The binder covers a mostly helical surface of dethiobiotin synthetase, with a short strand at one edge and nonpolar patches among polar and charged side chains. It is a 68-residue minibinder with three helices and a short strand of its own. All structures and effects on binding here are a model's presumably reasonable guesses, not measurements.

Target: MDIKTARDVVMTQADLTVSDSFLTRLRQHQPPVPGQMTSLLLALKTLTADLKAAKQLELTLVYALHQLAYESRQFYEQGKRARVEWPPLLDADIERIAIAIAQIFKGDA

Starting binder: SEERRLLEEELAAVAESAARGRTVSLAEAARVFQRMVRVNAPAIRRSRLAAGSTEEEVEEVLSFRLGQ

Co-folded model of the target and the binder:
């Protein structure tokens, strides 16, 4: 995945004004569509590799990453309280998202 | 809570600055991320423990997210 596509995936999937974005679906208590989680995790991995030496980050990207790490967990837990039957792997996938984002902000290994 | 209020204020300020095309240092981005983790941690802990994770497993995850 090229870096421009990876950035666009992250920005789109975090955007609550976009119908069927990852966060919009979770807010509506809908599971991710097929391939959505895989492409998001690949995009985060691509960004981590590209940003390894970065000293500055665009605030639009920082905001999207915060929203993905924060709101995904919040919407998931809200759905659990409302007894939504989430896919069995969604909990672990949300954790993988948070870990990938933590790696971006950690910078160096 | 105070941490939640501060996080919400920071995120609003980030969104406003983002519209202007601003950048931030990696350290500044990490501080907001760490505050977000602290705000989210009680819900994560409760959910993970209820799902069968051990206290040690939960603390390991939270420590990693905080860059520790």
């Amino acid at each position: 995945m090229d870096i421009k596509t990876a950035r666009d995936v992250v920005m789109t999937q975090a955007d609550l004004t976009v119908s069927d974005s990852f966060l919009t679906r979770l807010r509506q208590h809908q599971p991710p569509v097929p391939g959505q989680m895989t492409s998001l995790l690949l995009a985060l991995k691509t960004l981590t590799a590209d940003l390894k030496a970065a000293k500055q980050l665009e605030l639009t990207l920082v905001y999207a990453l915060h929203q993905l790490a924060y709101e995904s967990r919040q919407f998931y837990e809200q759905g659990k309280r409302a007894r939504v039957e989430w896919p069995p792997l969604l909990d672990a996938d949300i954790e993988r998202i948070a870990i990938a984002i933590a790696q971006i902000f950690k910078g160096d290994a | 809570s105070e941490e939640r209020r501060l996080l919400e204020e920071e995120l609003a300020a980030v969104a406003e600055s983002a519209a202007r095309g601003r950048t931030v240092s990696l350290a500044e981005a990490a501080r907001v991320f760490q505050r977000m983790v602290r705000v989210n941690a009680p819900a994560i802990r409760r959910s993970r423990l209820a799902a069968g994770s051990t206290e040690e497993e939960v603390e390991e995850v939270l420590s990693f997210r905080l860059g520790q």

Each design makes one edit to the current lead, which is initially the starting binder.

## Design 1: Ser25 to Asp

Is Ser25 to Asp enhancing, neutral or detrimental for affinity?

Prediction: Neutral, so the current lead stands. On the binder's strand, serine only grazes target Lys55 and Gln56. Aspartate hydrogen-bonds to Gln56, with no evident benefit.

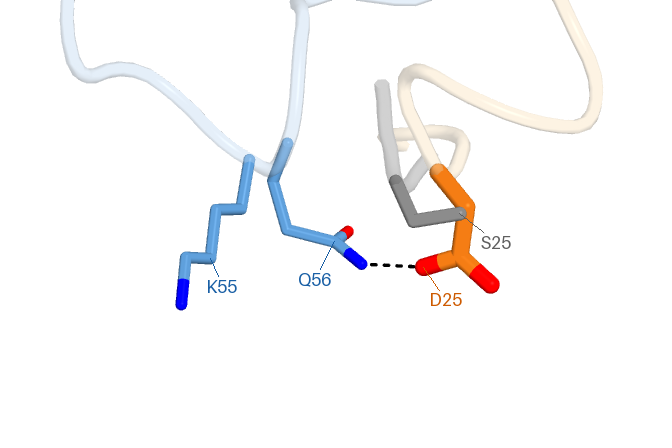
Ser25 to Asp beside target Lys55 and Gln56, with the old side chain gray, the new one orange and target residues blue. Each close-up shows one of several predicted models, with close polar atoms joined by dashes; the text goes by what most predictions agree on, which may be fewer bonds.

## Design 2: Phe33 to Leu

Is Phe33 to Leu worth making?

Prediction: Probably not; binding is expected to fall sharply. From the second helix, phenylalanine nestles against target His66, Ala69, Ile101, Ala102 and Phe105. Leucine yields no reliable pose, perhaps because it cannot fill this largely nonpolar pocket.

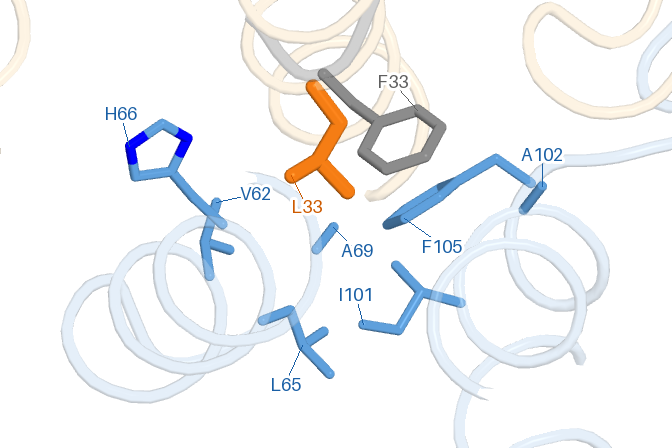
Phe33 to Leu among target His66, Ala69, Ile101 and Phe105.

## Design 3: Asn40 to Tyr

Where does Asn40 to Tyr stand against the current lead?

Prediction: Behind it. This second-helix asparagine touches target Tyr70 and hydrogen-bonds to Gln74. With tyrosine the binder's placement is uncertain; the ring may be too bulky here.

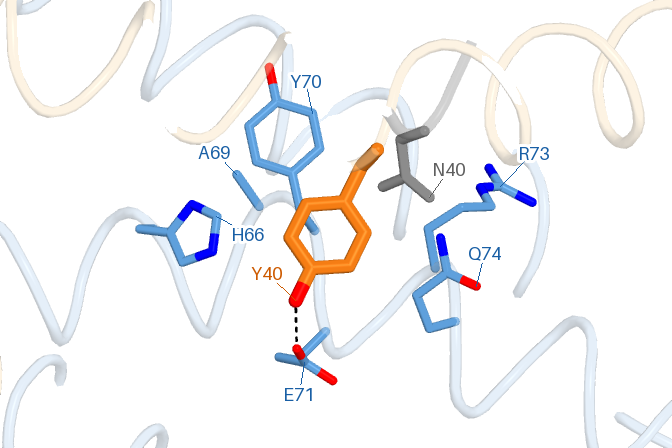
Asn40 to Tyr near target Tyr70, Arg73 and Gln74.

## Design 4: Ala29 to Thr

How does Ala29 to Thr change affinity?

Prediction: It probably lowers it. On the second helix, alanine's methyl group rests against target Val62 and Phe105. Threonine gives no dependable pose, suggesting little room for a branched side chain.

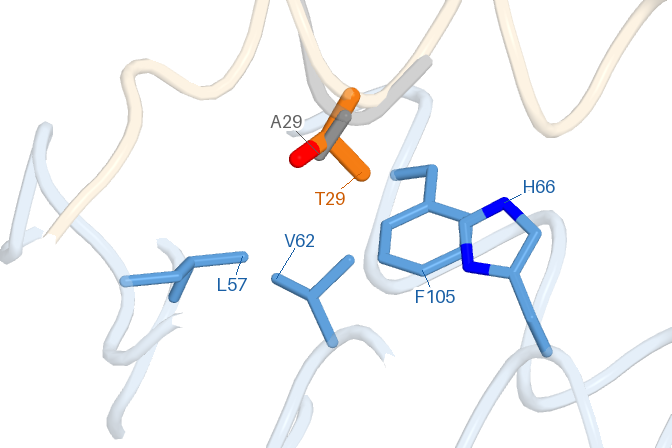
Ala29 to Thr beside target Val62 and Phe105.

## Design 5: Val14 to Ile

What is the verdict on Val14 to Ile: tighter, looser or the same?

Prediction: The same, so valine stays. This first-helix valine leans on target Tyr63, and isoleucine also reaches Leu59. Contacts lost elsewhere, with target Asp91, Ala98 and Ile99, may offset that addition.

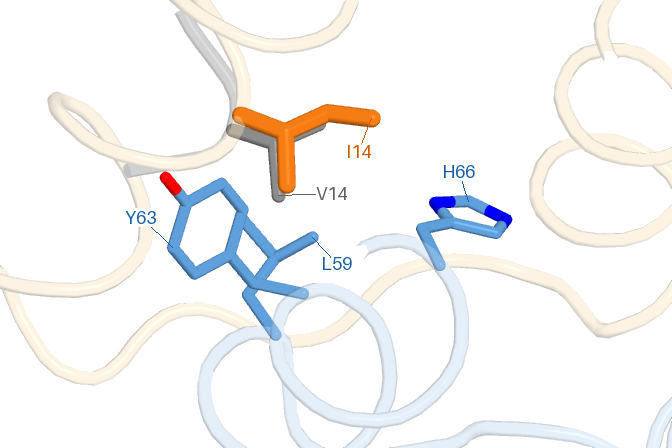
Val14 to Ile near target Leu59 and Tyr63.

## Design 6: Met36 to Ile

Met36 to Ile: good idea or bad for binding?

Prediction: Good idea; modelled affinity rises greatly, and this becomes the current lead. Both side chains meet target His66, Ala69 and Tyr70 from the second helix, so those contacts do not explain the gain. The less flexible isoleucine may fit more snugly. Elsewhere, binder Glu8 gains a hydrogen bond to target Tyr70.

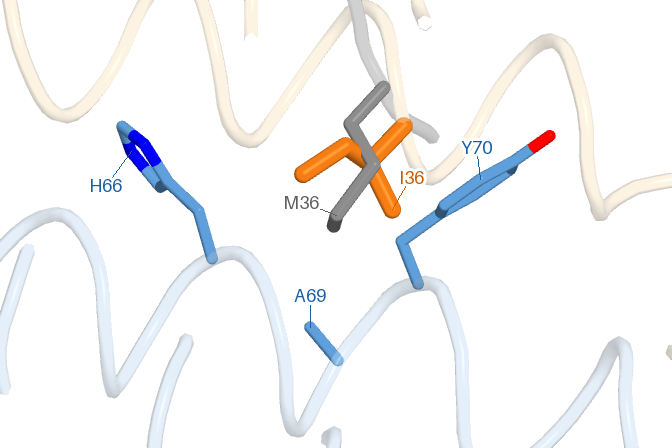
Met36 to Ile against target His66, Ala69 and Tyr70.

## Design 7: Phe33 to Met

Would you class Phe33 to Met as enhancing, neutral or detrimental?

Prediction: Strongly detrimental. The ring sits among target Ala69, Ile101, Ala102 and Phe105, and with methionine no convincing complex emerges. As with leucine, being nonpolar seems insufficient without the ring's size and shape.

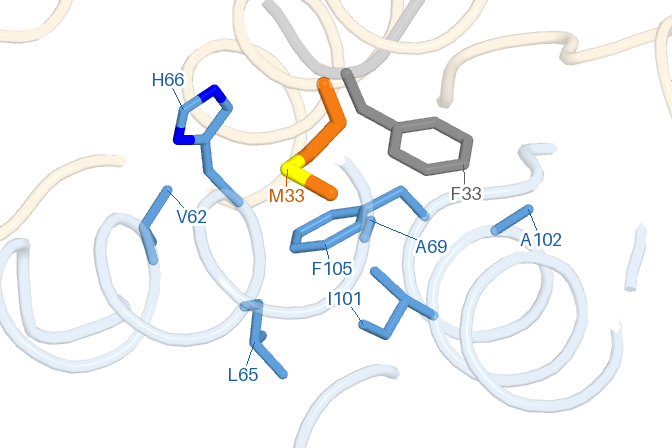
Phe33 to Met among target Ala69, Ile101, Ala102 and Phe105.

## Design 8: Ala29 to Leu

Is Ala29 to Leu worthwhile?

Prediction: Probably not; computed binding falls steeply. Alanine lies against target Val62 and Phe105, its backbone hydrogen-bonded to His66. Leucine, like threonine, leaves the pose in doubt, which again suggests crowding.

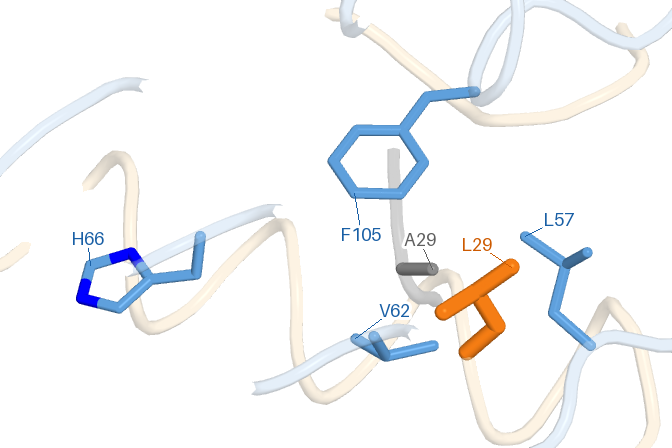
Ala29 to Leu beside target Val62, His66 and Phe105.

## Design 9: Ala43 to Arg

Where does Ala43 to Arg place relative to the current lead?

Prediction: Far behind. This second-helix alanine touches target Arg73 and Glu77. Arginine instead forms a salt bridge with target Glu71 and meets Gln74. The pose shifts, and binder Leu7 and Glu8 lose hold of target Tyr70. The new charge pair apparently cannot repay the disturbed fit.

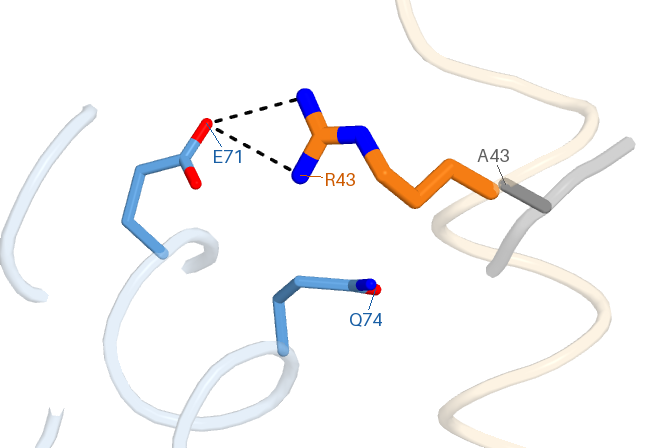
Ala43 to Arg near target Glu71 and Gln74, with the old binder laid onto the new pose.

## Design 10: Thr23 to Leu

What does Thr23 to Leu do to affinity?

Prediction: It probably lowers it a great deal. On the binder's strand, threonine hydrogen-bonds to target Gln56 and touches Leu57. Leucine touches Leu57 and Glu58 but loses that bond. Threonine's hydroxyl and its preference for strands may both matter.

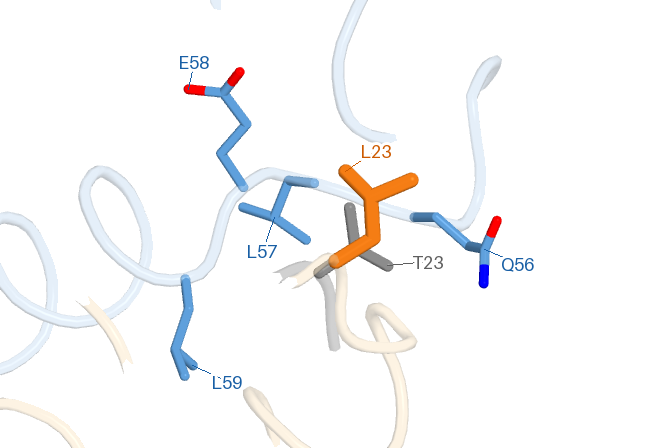
Thr23 to Leu alongside target Gln56, Leu57 and Glu58.

## Design 11: Arg4 to His

With Arg4 to His, is binding tighter, looser or the same?

Prediction: The same, and arginine stays. Early in the first helix, either residue hydrogen-bonds to target Gln74. Histidine also rests on Tyr70, to no clear advantage.

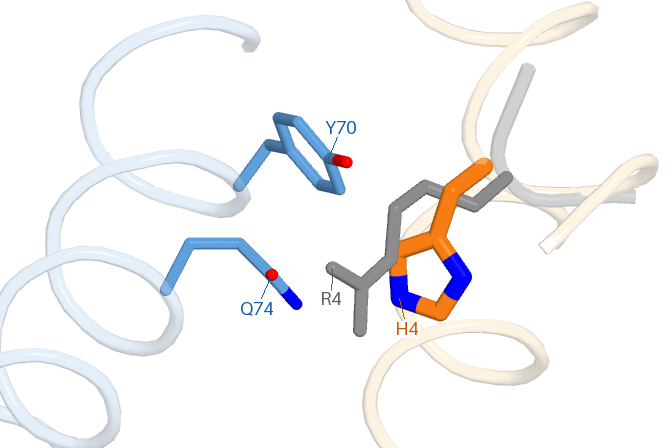
Arg4 to His near target Tyr70 and Gln74.

## Design 12: Arg4 to Glu

Is Arg4 to Glu a good idea or a bad one?

Prediction: Neither; modelled binding holds steady, and the edit is set aside. Glutamate loses the hydrogen bond to target Gln74, merely brushing it and Tyr70. That bond appears to contribute little.

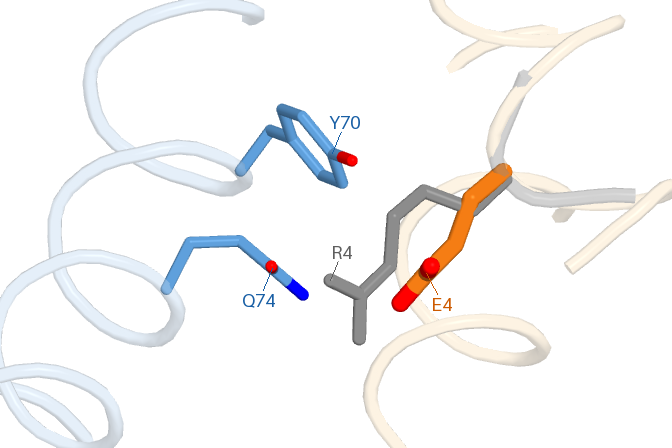
Arg4 to Glu near target Tyr70 and Gln74.

## Design 13: Ser17 to Gly

Is the effect of Ser17 to Gly enhancing, neutral or detrimental?

Prediction: Strongly enhancing, and the edit joins Ile36 in the current lead. Both residues only skim target Leu59 from the first helix, so the contacts offer no explanation. Glycine usually destabilizes helices, but here it might ease the approach to the following loop and strand.

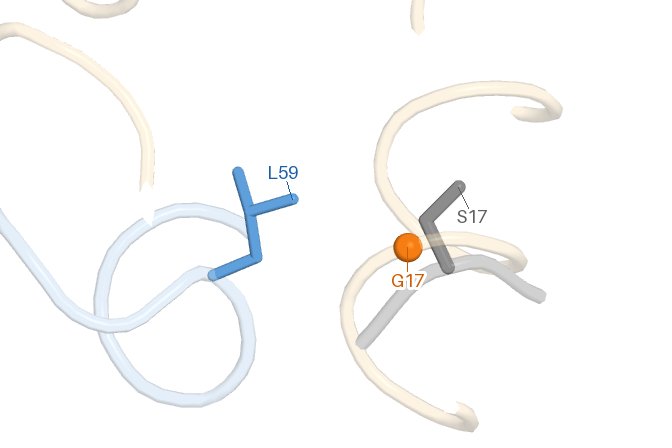
Ser17 to Gly beside target Leu59.

## Design 14: Arg65 to Leu

Is Arg65 to Leu worth a try?

Prediction: Probably, yes. A gain in binding is expected, and the edit is carried forward. On the third helix, arginine forms a salt bridge with target Glu95 and touches Ala102. Leucine instead settles against target Ala98 and Ile99, and binder Phe64 regains contact with Ile99. Nonpolar packing seems to suit this patch better than the charge pair.

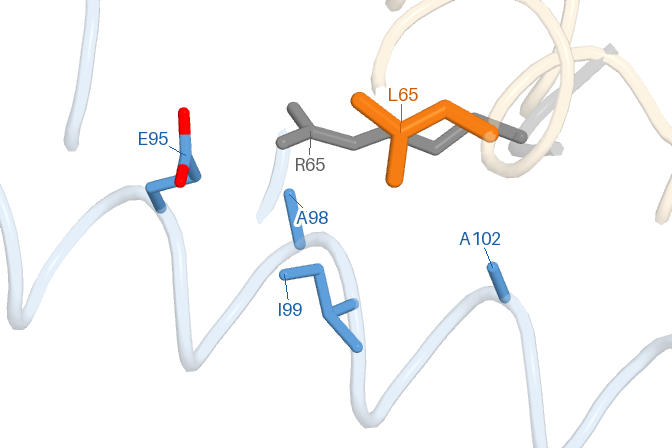
Arg65 to Leu among target Glu95, Ala98, Ile99 and Ala102.

## Design 15: Arg4 to Glu

Where does Arg4 to Glu stand when made on this updated binder?

Prediction: Level with the current lead, which is kept. Arginine now hydrogen-bonds to target Tyr70 and Gln74, whereas glutamate makes no lasting contact. Again these bonds look dispensable.

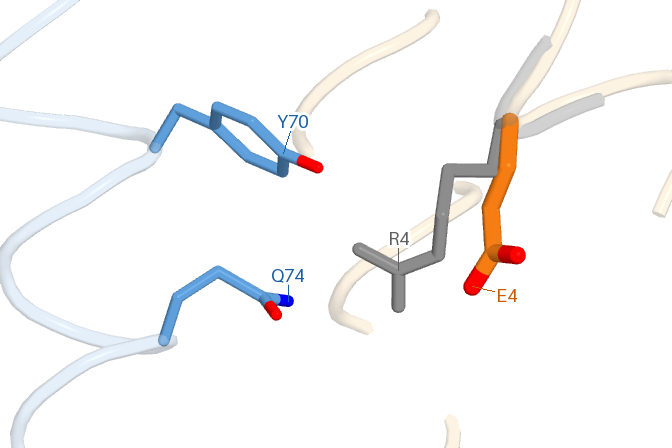
Arg4 to Glu with target Tyr70 and Gln74.

## Design 16: Leu26 to Ala

How does Leu26 to Ala affect affinity?

Prediction: It probably leaves it unchanged, so leucine stays. At the start of the second helix, leucine touches target Ala54, Lys55, Leu57 and Phe105. Alanine keeps only the backbone hydrogen bond with Lys55, suggesting that the larger side chain adds little.

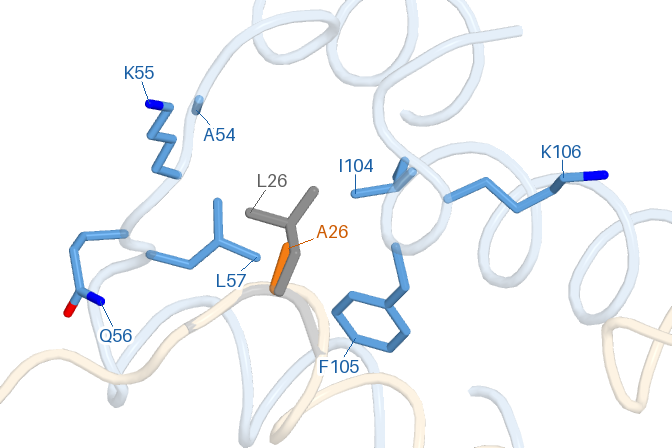
Leu26 to Ala near target Ala54, Lys55, Leu57 and Phe105.

## What does this target want?

The best overall is Design 14, which combines Met36 to Ile, Ser17 to Gly and Arg65 to Leu. It is predicted to bind far better than the start, with a confidently modelled interface.

Final binder: SEERRLLEEELAAVAEGAARGRTVSLAEAARVFQRIVRVNAPAIRRSRLAAGSTEEEVEEVLSFLLGQ

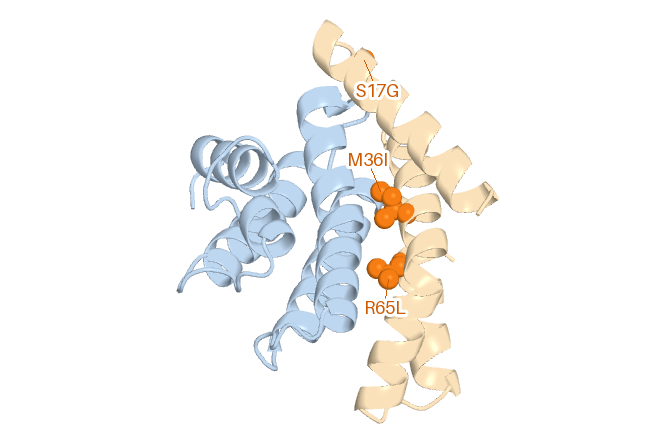
The final complex, with the target pale blue, the binder pale orange and the edited positions Gly17, Ile36 and Leu65 as orange spheres.

The predictions favor a closely fitted second helix on the binder: small Ala29 against target Val62 and Phe105, aromatic Phe33 in the neighboring pocket, branched Ile36 against target His66, Ala69 and Tyr70, and compact, polar Asn40 by target Gln74. At the edges, they favor a strand whose Thr23 hydrogen-bonds to target Gln56, and nonpolar Leu65 against target Ala98 and Ile99. They also prefer glycine at binder position 17, for unclear reasons.

Binder positions 4, 14, 25 and 26 tolerate the edits tried. The predictions argue against enlarging Ala29, trading the Phe33 ring for leucine or methionine, or placing leucine at 23, tyrosine at 40 or arginine at 43. An added hydrogen bond or salt bridge does not by itself promise tighter predicted binding.